Q: The target is the RNase (barnase) inhibitor barstar from Deinococcus humi: MTARDKHLRFDLDARVMTTEKEFHSEIAGKMSFPSSYGGGMNALFDVLTDLAWFDFDSLEVNIQNSIFLLVDEPPELRRTLQEVLNDVSQYWSQPLELGEAWDHPAIEFKVTYAAYQLDLL

The starting binder is a nanobody, numbered sequentially along its chain: DVQLQESGGGSVQAGGSLTLSCTASGLTSSRLIFGWYRQAPGKERELIATITSTGTRIYKDSVQGRFIITRDNTGDNTKSTVTLQMNRLKPEDTAVYYCNTFDIDTSQETWGQGTRVTVSS

Here is the predicted structure of the unmutated complex.
Amino acid sequence: MTARDKHLRFDLDARVMTTEKEFHSEIAGKMSFPSSYGGGMNALFDVLTDLAWFDFDSLEVNIQNSIFLLVDEPPELRRTLQEVLNDVSQYWSQPLELGEAWDHPAIEFKVTYAAYQLDLL
Amino acid sequence: DVQLQESGGGSVQAGGSLTLSCTASGLTSSRLIFGWYRQAPGKERELIATITSTGTRIYKDSVQGRFIITRDNTGDNTKSTVTLQMNRLKPEDTAVYYCNTFDIDTSQETWGQGTRVTVSS
Repeated sequence: MTARDKHLRFDLDARVMTTEKEFHSEIAGKMSFPSSYGGGMNALFDVLTDLAWFDFDSLEVNIQNSIFLLVDEPPELRRTLQEVLNDVSQYWSQPLELGEAWDHPAIEFKVTYAAYQLDLL
Repeated sequence: DVQLQESGGGSVQAGGSLTLSCTASGLTSSRLIFGWYRQAPGKERELIATITSTGTRIYKDSVQGRFIITRDNTGDNTKSTVTLQMNRLKPEDTAVYYCNTFDIDTSQETWGQGTRVTVSS
């Protein structure tokens, strides 16, 4: 009996996510959200706790250059985003064992923030 | 093609001031992030000041209050000048300083050649 073998990683560059609209557009493109995704924090939570189009045993979202994240928005919006992402991680950390088709084991959903990234020339 | 030319580096006594200039040409986008990075001998290149496409300024703590980044458009949206006013310089500010642009729409990053700043005690 072999444990899971699929680890997904998505790198998001906060330099293209300085506003909320840009964040939703970027993450939707990178993580292949359904075309019906209109943005917004509730929709973000719903789609990130679904992810039925992926097959994974663990997942990481790495936010690069994070000092730029929503920097053109009121500061409380960045806190709200971080709280939503933490809530997503918490959702996946709890197994869902209801006997339903959408059940899942506990899954590591990790969000990491790299303050900025130095690229070599 | 975006091209960046830094100038204004040199030697100065501790407590002195210098103004670095970065002339950007070949700009095709209004959605650029400009940054000043520096690299001291034996250290990694670090972001010290940036100005977003909407004019938000971010500074590394070690230069906050001493360095001022400004962006000046000359009415020609294919060119821009970004300056870094460096006041109350310390020997620890000795480094090669690099201008950087990041195009939010294309994710294309461009670096200048660097200009050396030496602060003697």

A: Every structure and outcome here is computed rather than measured, with each substitution judged by its predicted interface.

Q: What does Ile104Gln do in the binder's CDR3?

A: The mutant ranks better than the start and becomes the running best. Isoleucine only grazes the target's Arg15, Val16 and Glu22, whereas glutamine hydrogen-bonds to the target's Arg15 backbone and to Thr18. An amide seems to suit this polar spot better than a hydrocarbon side chain.

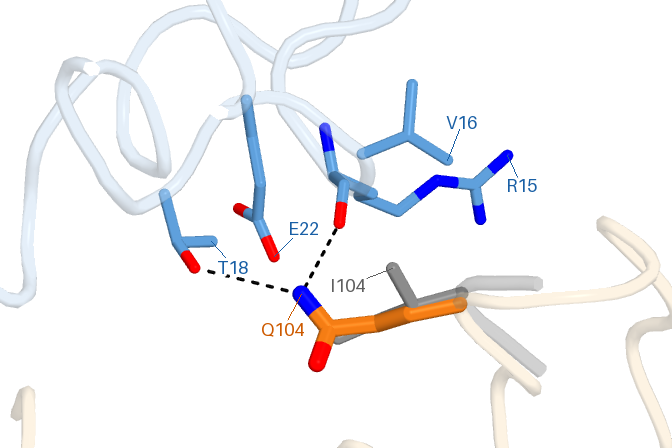
Ile104Gln near the target's Arg15, Val16, Thr18 and Glu22, with the old side chain gray, the new one orange and target residues blue. Only one of the repeated predictions is pictured each time, with dashes for its possible hydrogen bonds; a bond that most other predictions lack is treated as absent in the text.

Q: What about Thr52Ile/Phe102Pro, in CDR2 and CDR3?

A: Predicted binding is far weaker, and the mutant cannot be placed reliably. In the running best, Thr52 hydrogen-bonds to the target's Asp72, and Phe102 rests against the target's Arg15 and Val16. Isoleucine has no hydroxyl, while proline lacks the aromatic ring and constrains the backbone. Either could be responsible.

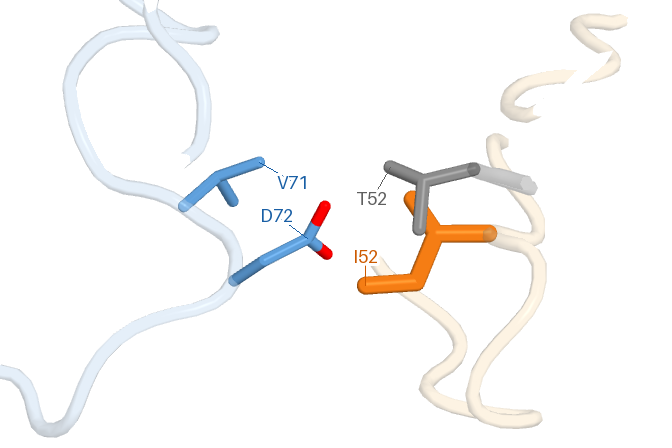
Thr52Ile laid onto the earlier design's pose, beside the target's Val71 and Asp72.

Q: And Glu109Tyr in CDR3?

A: It ranks worse. Glu109 forms a salt bridge with the target's Arg15, whereas tyrosine lies against Leu120 and Leu121 at the target's C-terminus. The binder's framework Leu47 also loses contact with the target's Phe68, so the bulky ring may disturb how the binder sits.

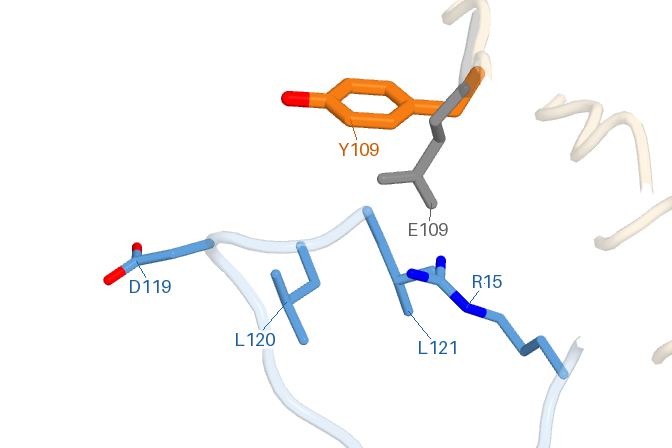
Glu109Tyr with the target's Arg15, Asp119, Leu120 and Leu121.

Q: How does Arg57Thr/Glu109Asp compare?

A: Predicted affinity is about the same, so the running best stands. Neither residue at CDR2 position 57 makes lasting contact with the target. Aspartate at 109, though shorter, keeps the salt bridge to the target's Arg15. The binder's framework Arg45 gains contact with the target's Leu118, without evident benefit.

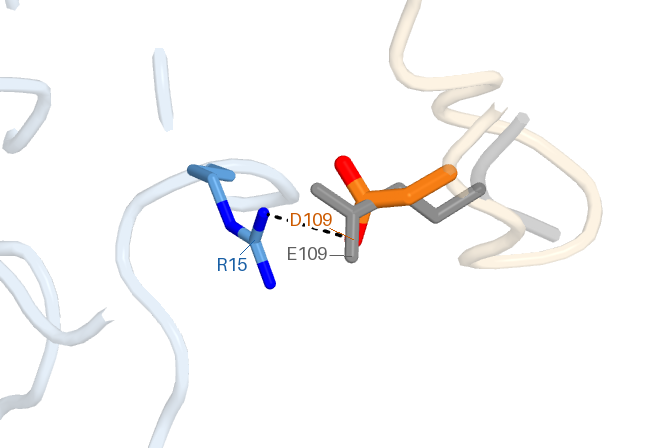
Glu109Asp beside the target's Arg15.

Q: What happens with Ser29Thr/Thr54Arg?

A: Predicted affinity rises, and both substitutions join the running best. CDR1 position 29 has no consistent target contact before or after. In CDR2, Thr54 touches and hydrogen-bonds to the target's Asp72; arginine gives up that bond but lies against both Asp72 and the target's Thr19. The binder's Gln104 loses its bond to the target's Thr18. Arginine's reach and positive charge near an acid could explain the gain, but neither substitution is tested alone.

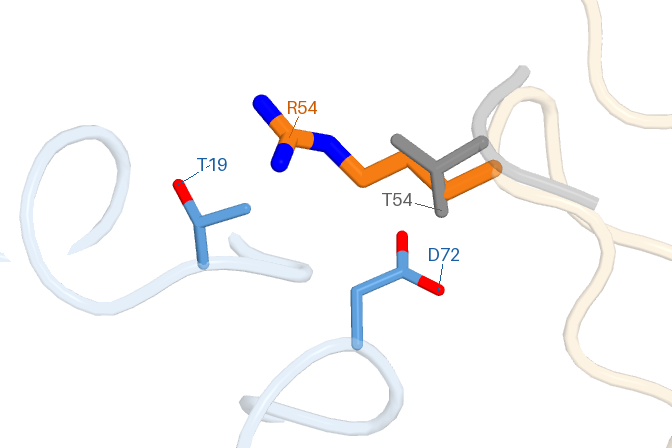
Thr54Arg with the target's Thr19 and Asp72.

Q: What comes of Phe102Gln/Gln104Val?

A: This mutant ranks far worse and docks differently. Glutamine at 102 keeps none of phenylalanine's packing against the target's Arg15 and Val16. Valine at 104 cannot make the side-chain hydrogen bond to the Arg15 backbone and merely brushes the target's Ala52. Losing these CDR3 holds together probably unseats the binder.

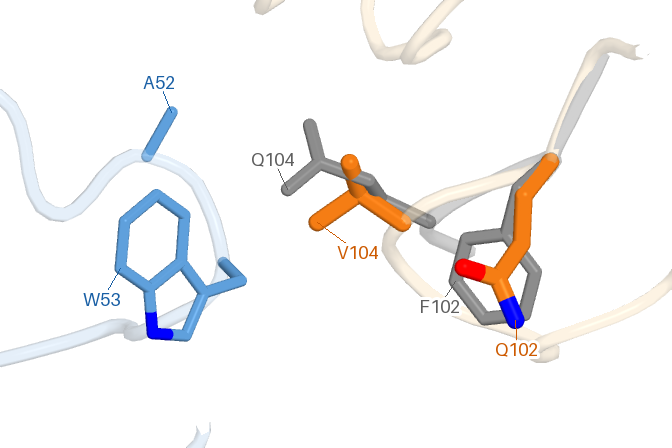
Phe102Gln/Gln104Val with the old binder laid onto the new pose, near the target's Ala52 and Trp53.

Q: And Arg31Thr/Thr52Asp, in CDR1 and CDR2?

A: Predicted affinity falls sharply, and no dependable pose emerges. Threonine cannot replace Arg31's salt bridge with the target's Glu22. Aspartate at 52 would put a negative charge beside the target's Asp72, where threonine packs and hydrogen-bonds. Both look unfavorable, but their effects cannot be separated.

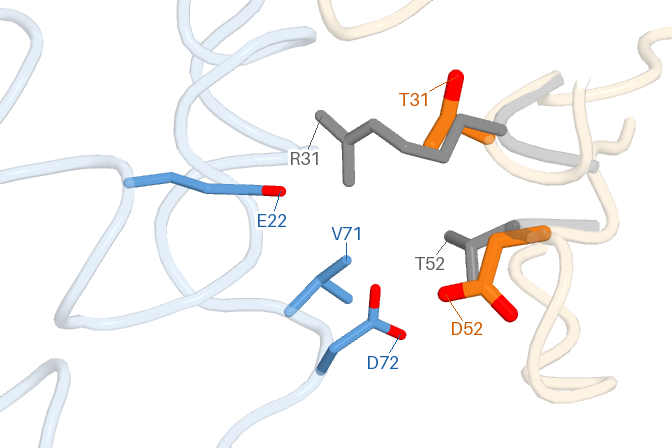
Arg31Thr/Thr52Asp laid onto the earlier design's pose, with the target's Glu22, Val71 and Asp72.

Q: What does Gln104Asn do?

A: It ranks far worse. Asparagine keeps the amide but is one methylene shorter. The hydrogen bond to the target's Arg15 backbone disappears, leaving only glancing contact with the target's Arg15, Val16 and Glu22, much as with isoleucine. The position appears to need reach as well as polarity.

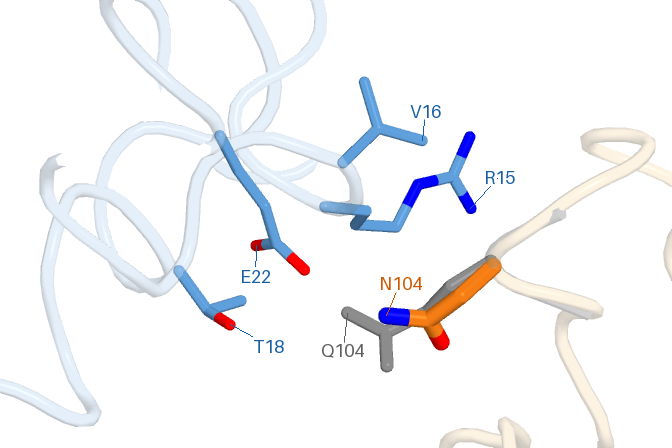
Gln104Asn near the target's Arg15, Val16, Thr18 and Glu22.

Q: How does Phe102Val/Ser107Ile fare in CDR3?

A: Predicted binding is much weaker, with no trustworthy placement of the binder. Valine offers far less surface than phenylalanine for covering the target's Arg15 and Val16, and isoleucine replaces a serine that only skims Val16. Losing the ring is a plausible cause, though the pair does not isolate it.

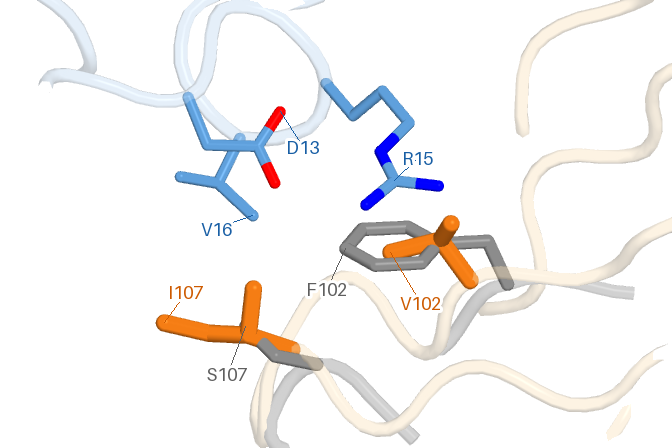
Phe102Val/Ser107Ile with the target's Asp13, Arg15 and Val16.

Q: What about Glu109Gln?

A: The ranking is essentially unchanged, and glutamate stays. Neutral glutamine gives up the salt bridge and makes only faint contact with the target's Arg15. That bridge therefore seems dispensable, which suggests that tyrosine's cost here comes from something other than lost charge, perhaps its bulk.

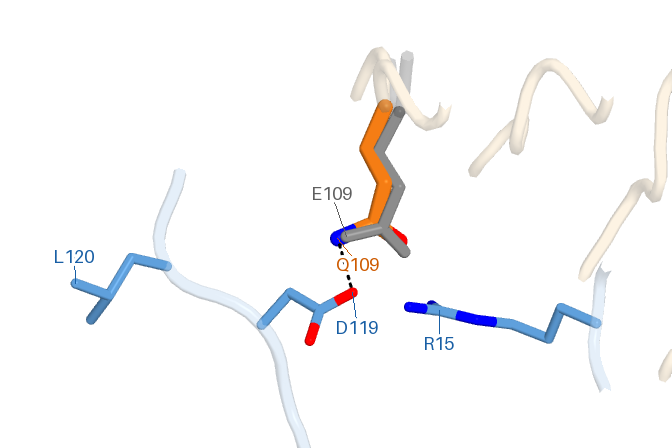
Glu109Gln near the target's Arg15, Asp119 and Leu120.

Q: And Thr50Ala/Ser107Arg?

A: Predicted binding is stronger, making this mutant the running best. In CDR2, alanine at 50 retains threonine's contact with the target's Phe68. At 107, where serine hardly meets the target's Val16, arginine lies against it and forms a salt bridge with the target's Glu26, despite the like charge of the target's Lys30 nearby. The new contacts point to arginine, though alanine may contribute.

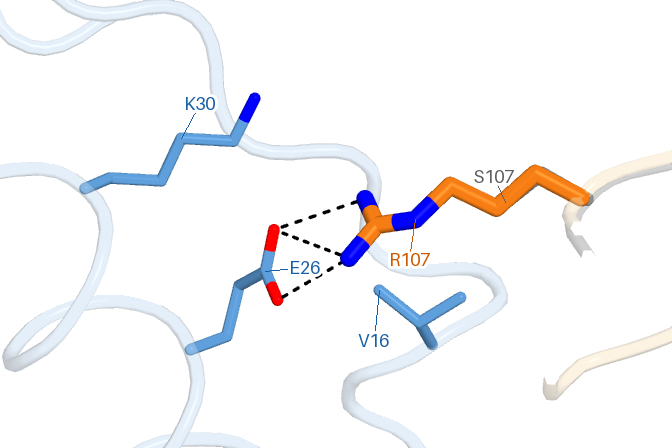
Ser107Arg with the target's Val16, Glu26 and Lys30.

Q: What does Arg54Lys/Thr56Trp do in CDR2?

A: Predicted affinity falls. Lysine still touches the target's Asp72 but no longer its Thr19. Thr56 sits against the target's Val71 and hydrogen-bonds to Asp72, while tryptophan keeps only a packing contact with Asp72. The binder's Gln104 regains its bond to the target's Thr18, which apparently does not offset these losses.

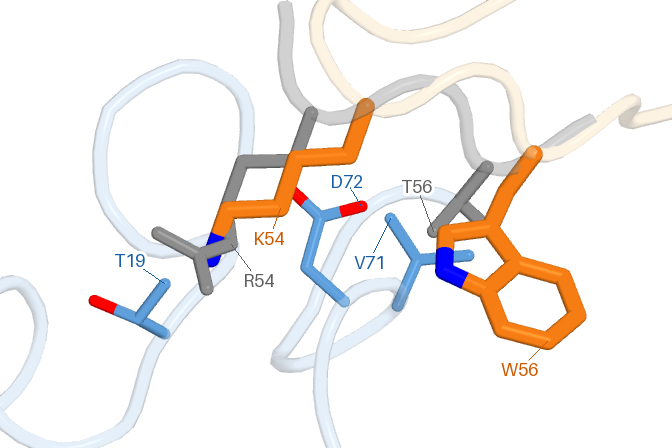
Arg54Lys/Thr56Trp with the target's Thr19, Val71 and Asp72.

Q: How does Thr56Ile/Arg107Ile compare?

A: It ranks far below the running best. Isoleucine at 56 touches the target's Val71 and Asp72 but lacks the hydroxyl for a hydrogen bond. At 107, the salt bridge to the target's Glu26 goes, and contact with its Val16 becomes marginal. The binder's Leu47 picks up the target's Tyr116, but the lost polar interactions probably matter more.

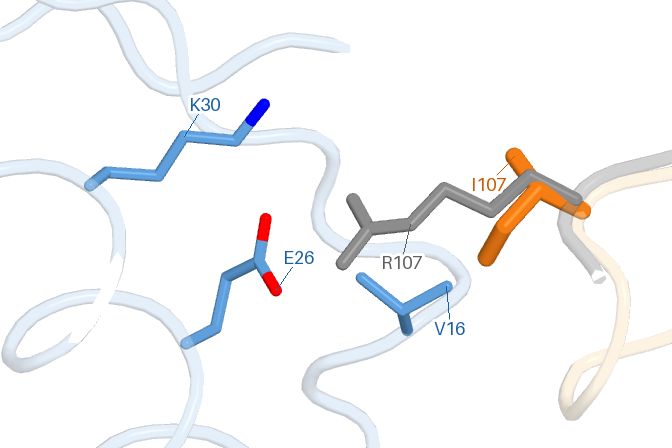
Arg107Ile near the target's Val16, Glu26 and Lys30.

Q: What happens with Thr56Ser?

A: Predicted binding holds level, so threonine stays. Serine preserves the contact with the target's Val71 and the hydrogen bond to its Asp72, and adds a bond to the Val71 backbone. The hydroxyl seems to be the useful part, with threonine's methyl optional.

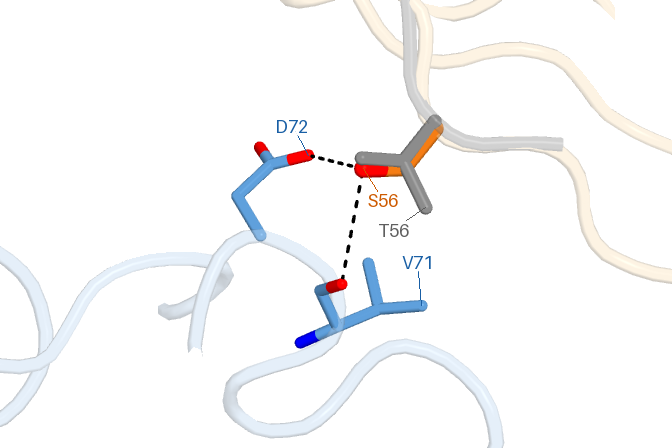
Thr56Ser beside the target's Val71 and Asp72.

Q: And Thr56Ser/Gln108Glu?

A: This ranks about the same as the running best, and neither substitution is kept. Serine makes the same contacts with the target's Val71 and Asp72 as before. CDR3 position 108 has no persistent target contact with either side chain, which fits the added charge having little effect.

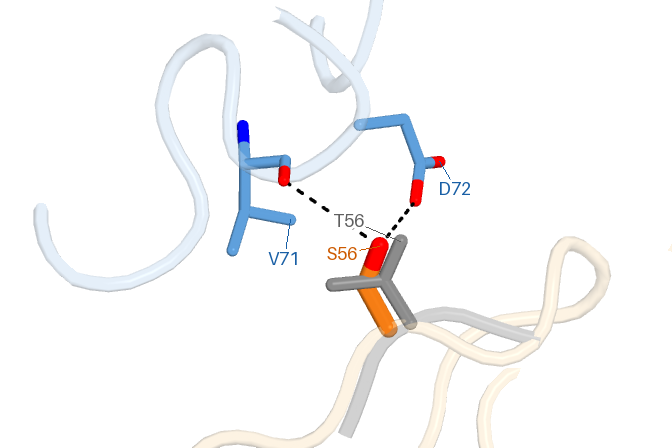
Thr56Ser in the double mutant, with the target's Val71 and Asp72.

Q: What does Thr52Phe do?

A: Predicted affinity drops steeply. The ring reaches the target's Thr18, Phe68 and Val71, but threonine's packing and hydrogen bond with the target's Asp72 are gone. Neighbors adjust: the binder's Arg54 trades packing for a salt bridge with Asp72, its Thr56 leaves Val71, and its Leu47 meets the target's Ile67. Together with the isoleucine and aspartate mutants, this suggests that a small hydroxyl-bearing residue suits position 52.

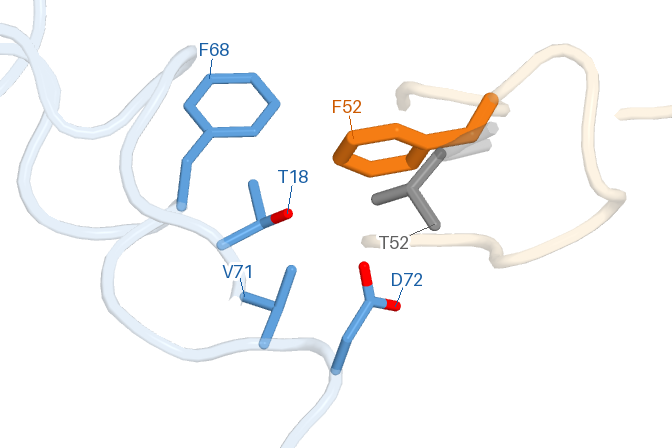
Thr52Phe among the target's Thr18, Phe68, Val71 and Asp72.

Q: What about Phe102Asn?

A: The mutant ranks far worse. Asparagine still touches the target's Arg15 but loses its Val16. This single substitution shows that position 102 matters in its own right, probably because a broad ring covers both valine and the arginine side chain as a small amide cannot.

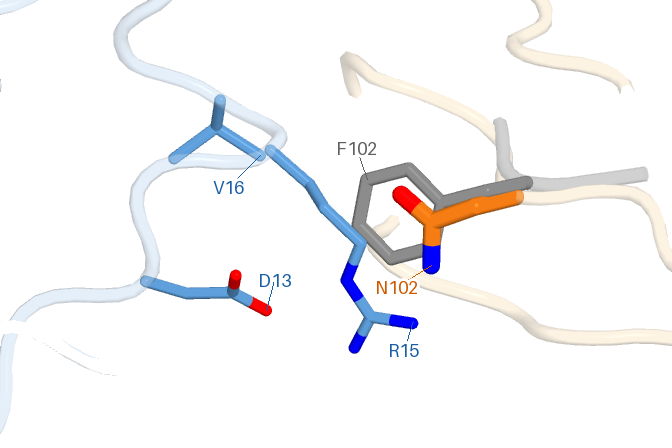
Phe102Asn near the target's Asp13, Arg15 and Val16.

Q: And Ile33Ser/Phe102Leu?

A: Predicted binding is weaker. In CDR1, Ile33 nestles against the target's Arg15 and Phe68, and serine keeps neither contact. Leucine at 102 retains the target's Arg15 but not Val16. The binder's Arg31 loses its salt bridge to the target's Glu22, its Arg54 bridges to Glu22 and Asp72, and its Arg107 is no longer close to the target's Lys30. Reduced nonpolar packing likely outweighs these shifts, though neither substitution is isolated.

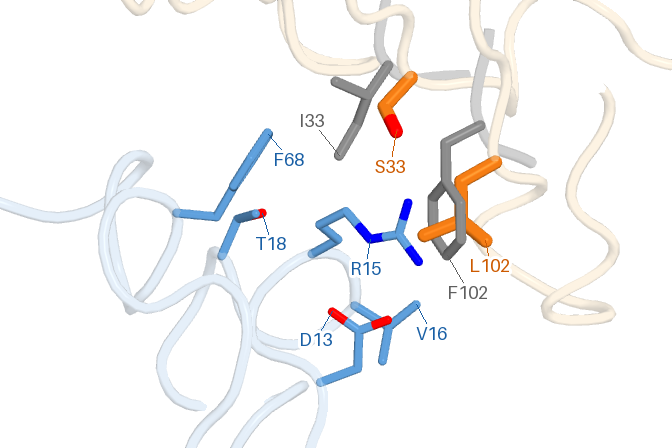
Ile33Ser/Phe102Leu with the target's Asp13, Arg15, Val16, Thr18 and Phe68.

Q: Which design is best overall?

A: The one carrying Ser29Thr/Thr50Ala/Thr54Arg/Ile104Gln/Ser107Arg, which ranks far better than the start and has a confidently predicted interface: DVQLQESGGGSVQAGGSLTLSCTASGLTTSRLIFGWYRQAPGKERELIAAITSRGTRIYKDSVQGRFIITRDNTGDNTKSTVTLQMNRLKPEDTAVYYCNTFDQDTRQETWGQGTRVTVSS

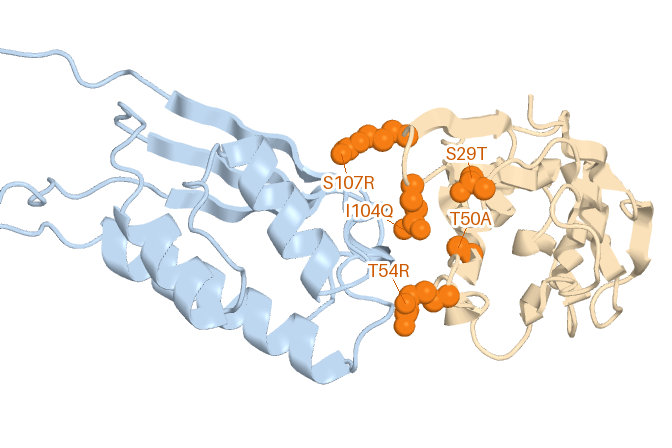
The whole final complex, with the target pale blue, the binder pale orange and side chains that differ from the start as orange spheres.

Q: What does this target want from a binder?

A: At the target's Arg15 and Val16, the predictions favor a broad aromatic side chain, the binder's Phe102, and an amide long enough to reach the Arg15 backbone, its Gln104. At the target's Asp72, they favor small hydroxyl-bearing residues: threonine at binder position 52, and threonine or serine at 56. Single substitutions support 52, 102 and 104 most directly.

The favored design also sets the binder's Arg31 against the target's Glu22, Arg107 against Glu26, and Arg54 beside Thr19 and Asp72, although that evidence comes from paired substitutions. The binder's nonpolar Ile33, Leu47, Ala50 and Ile58 gather around the target's Phe68. Binder position 109 accepts glutamate, aspartate or glutamine, and the changes tried at 57 and 108 make little difference.

The predictions argue against shrinking the binder's Phe102, shortening Gln104, putting tyrosine at 109, or replacing the hydroxyls facing the target's Asp72 with hydrophobic or acidic side chains. New hydrophobic contacts do not appear to compensate for losing those well-placed hydrogen bonds.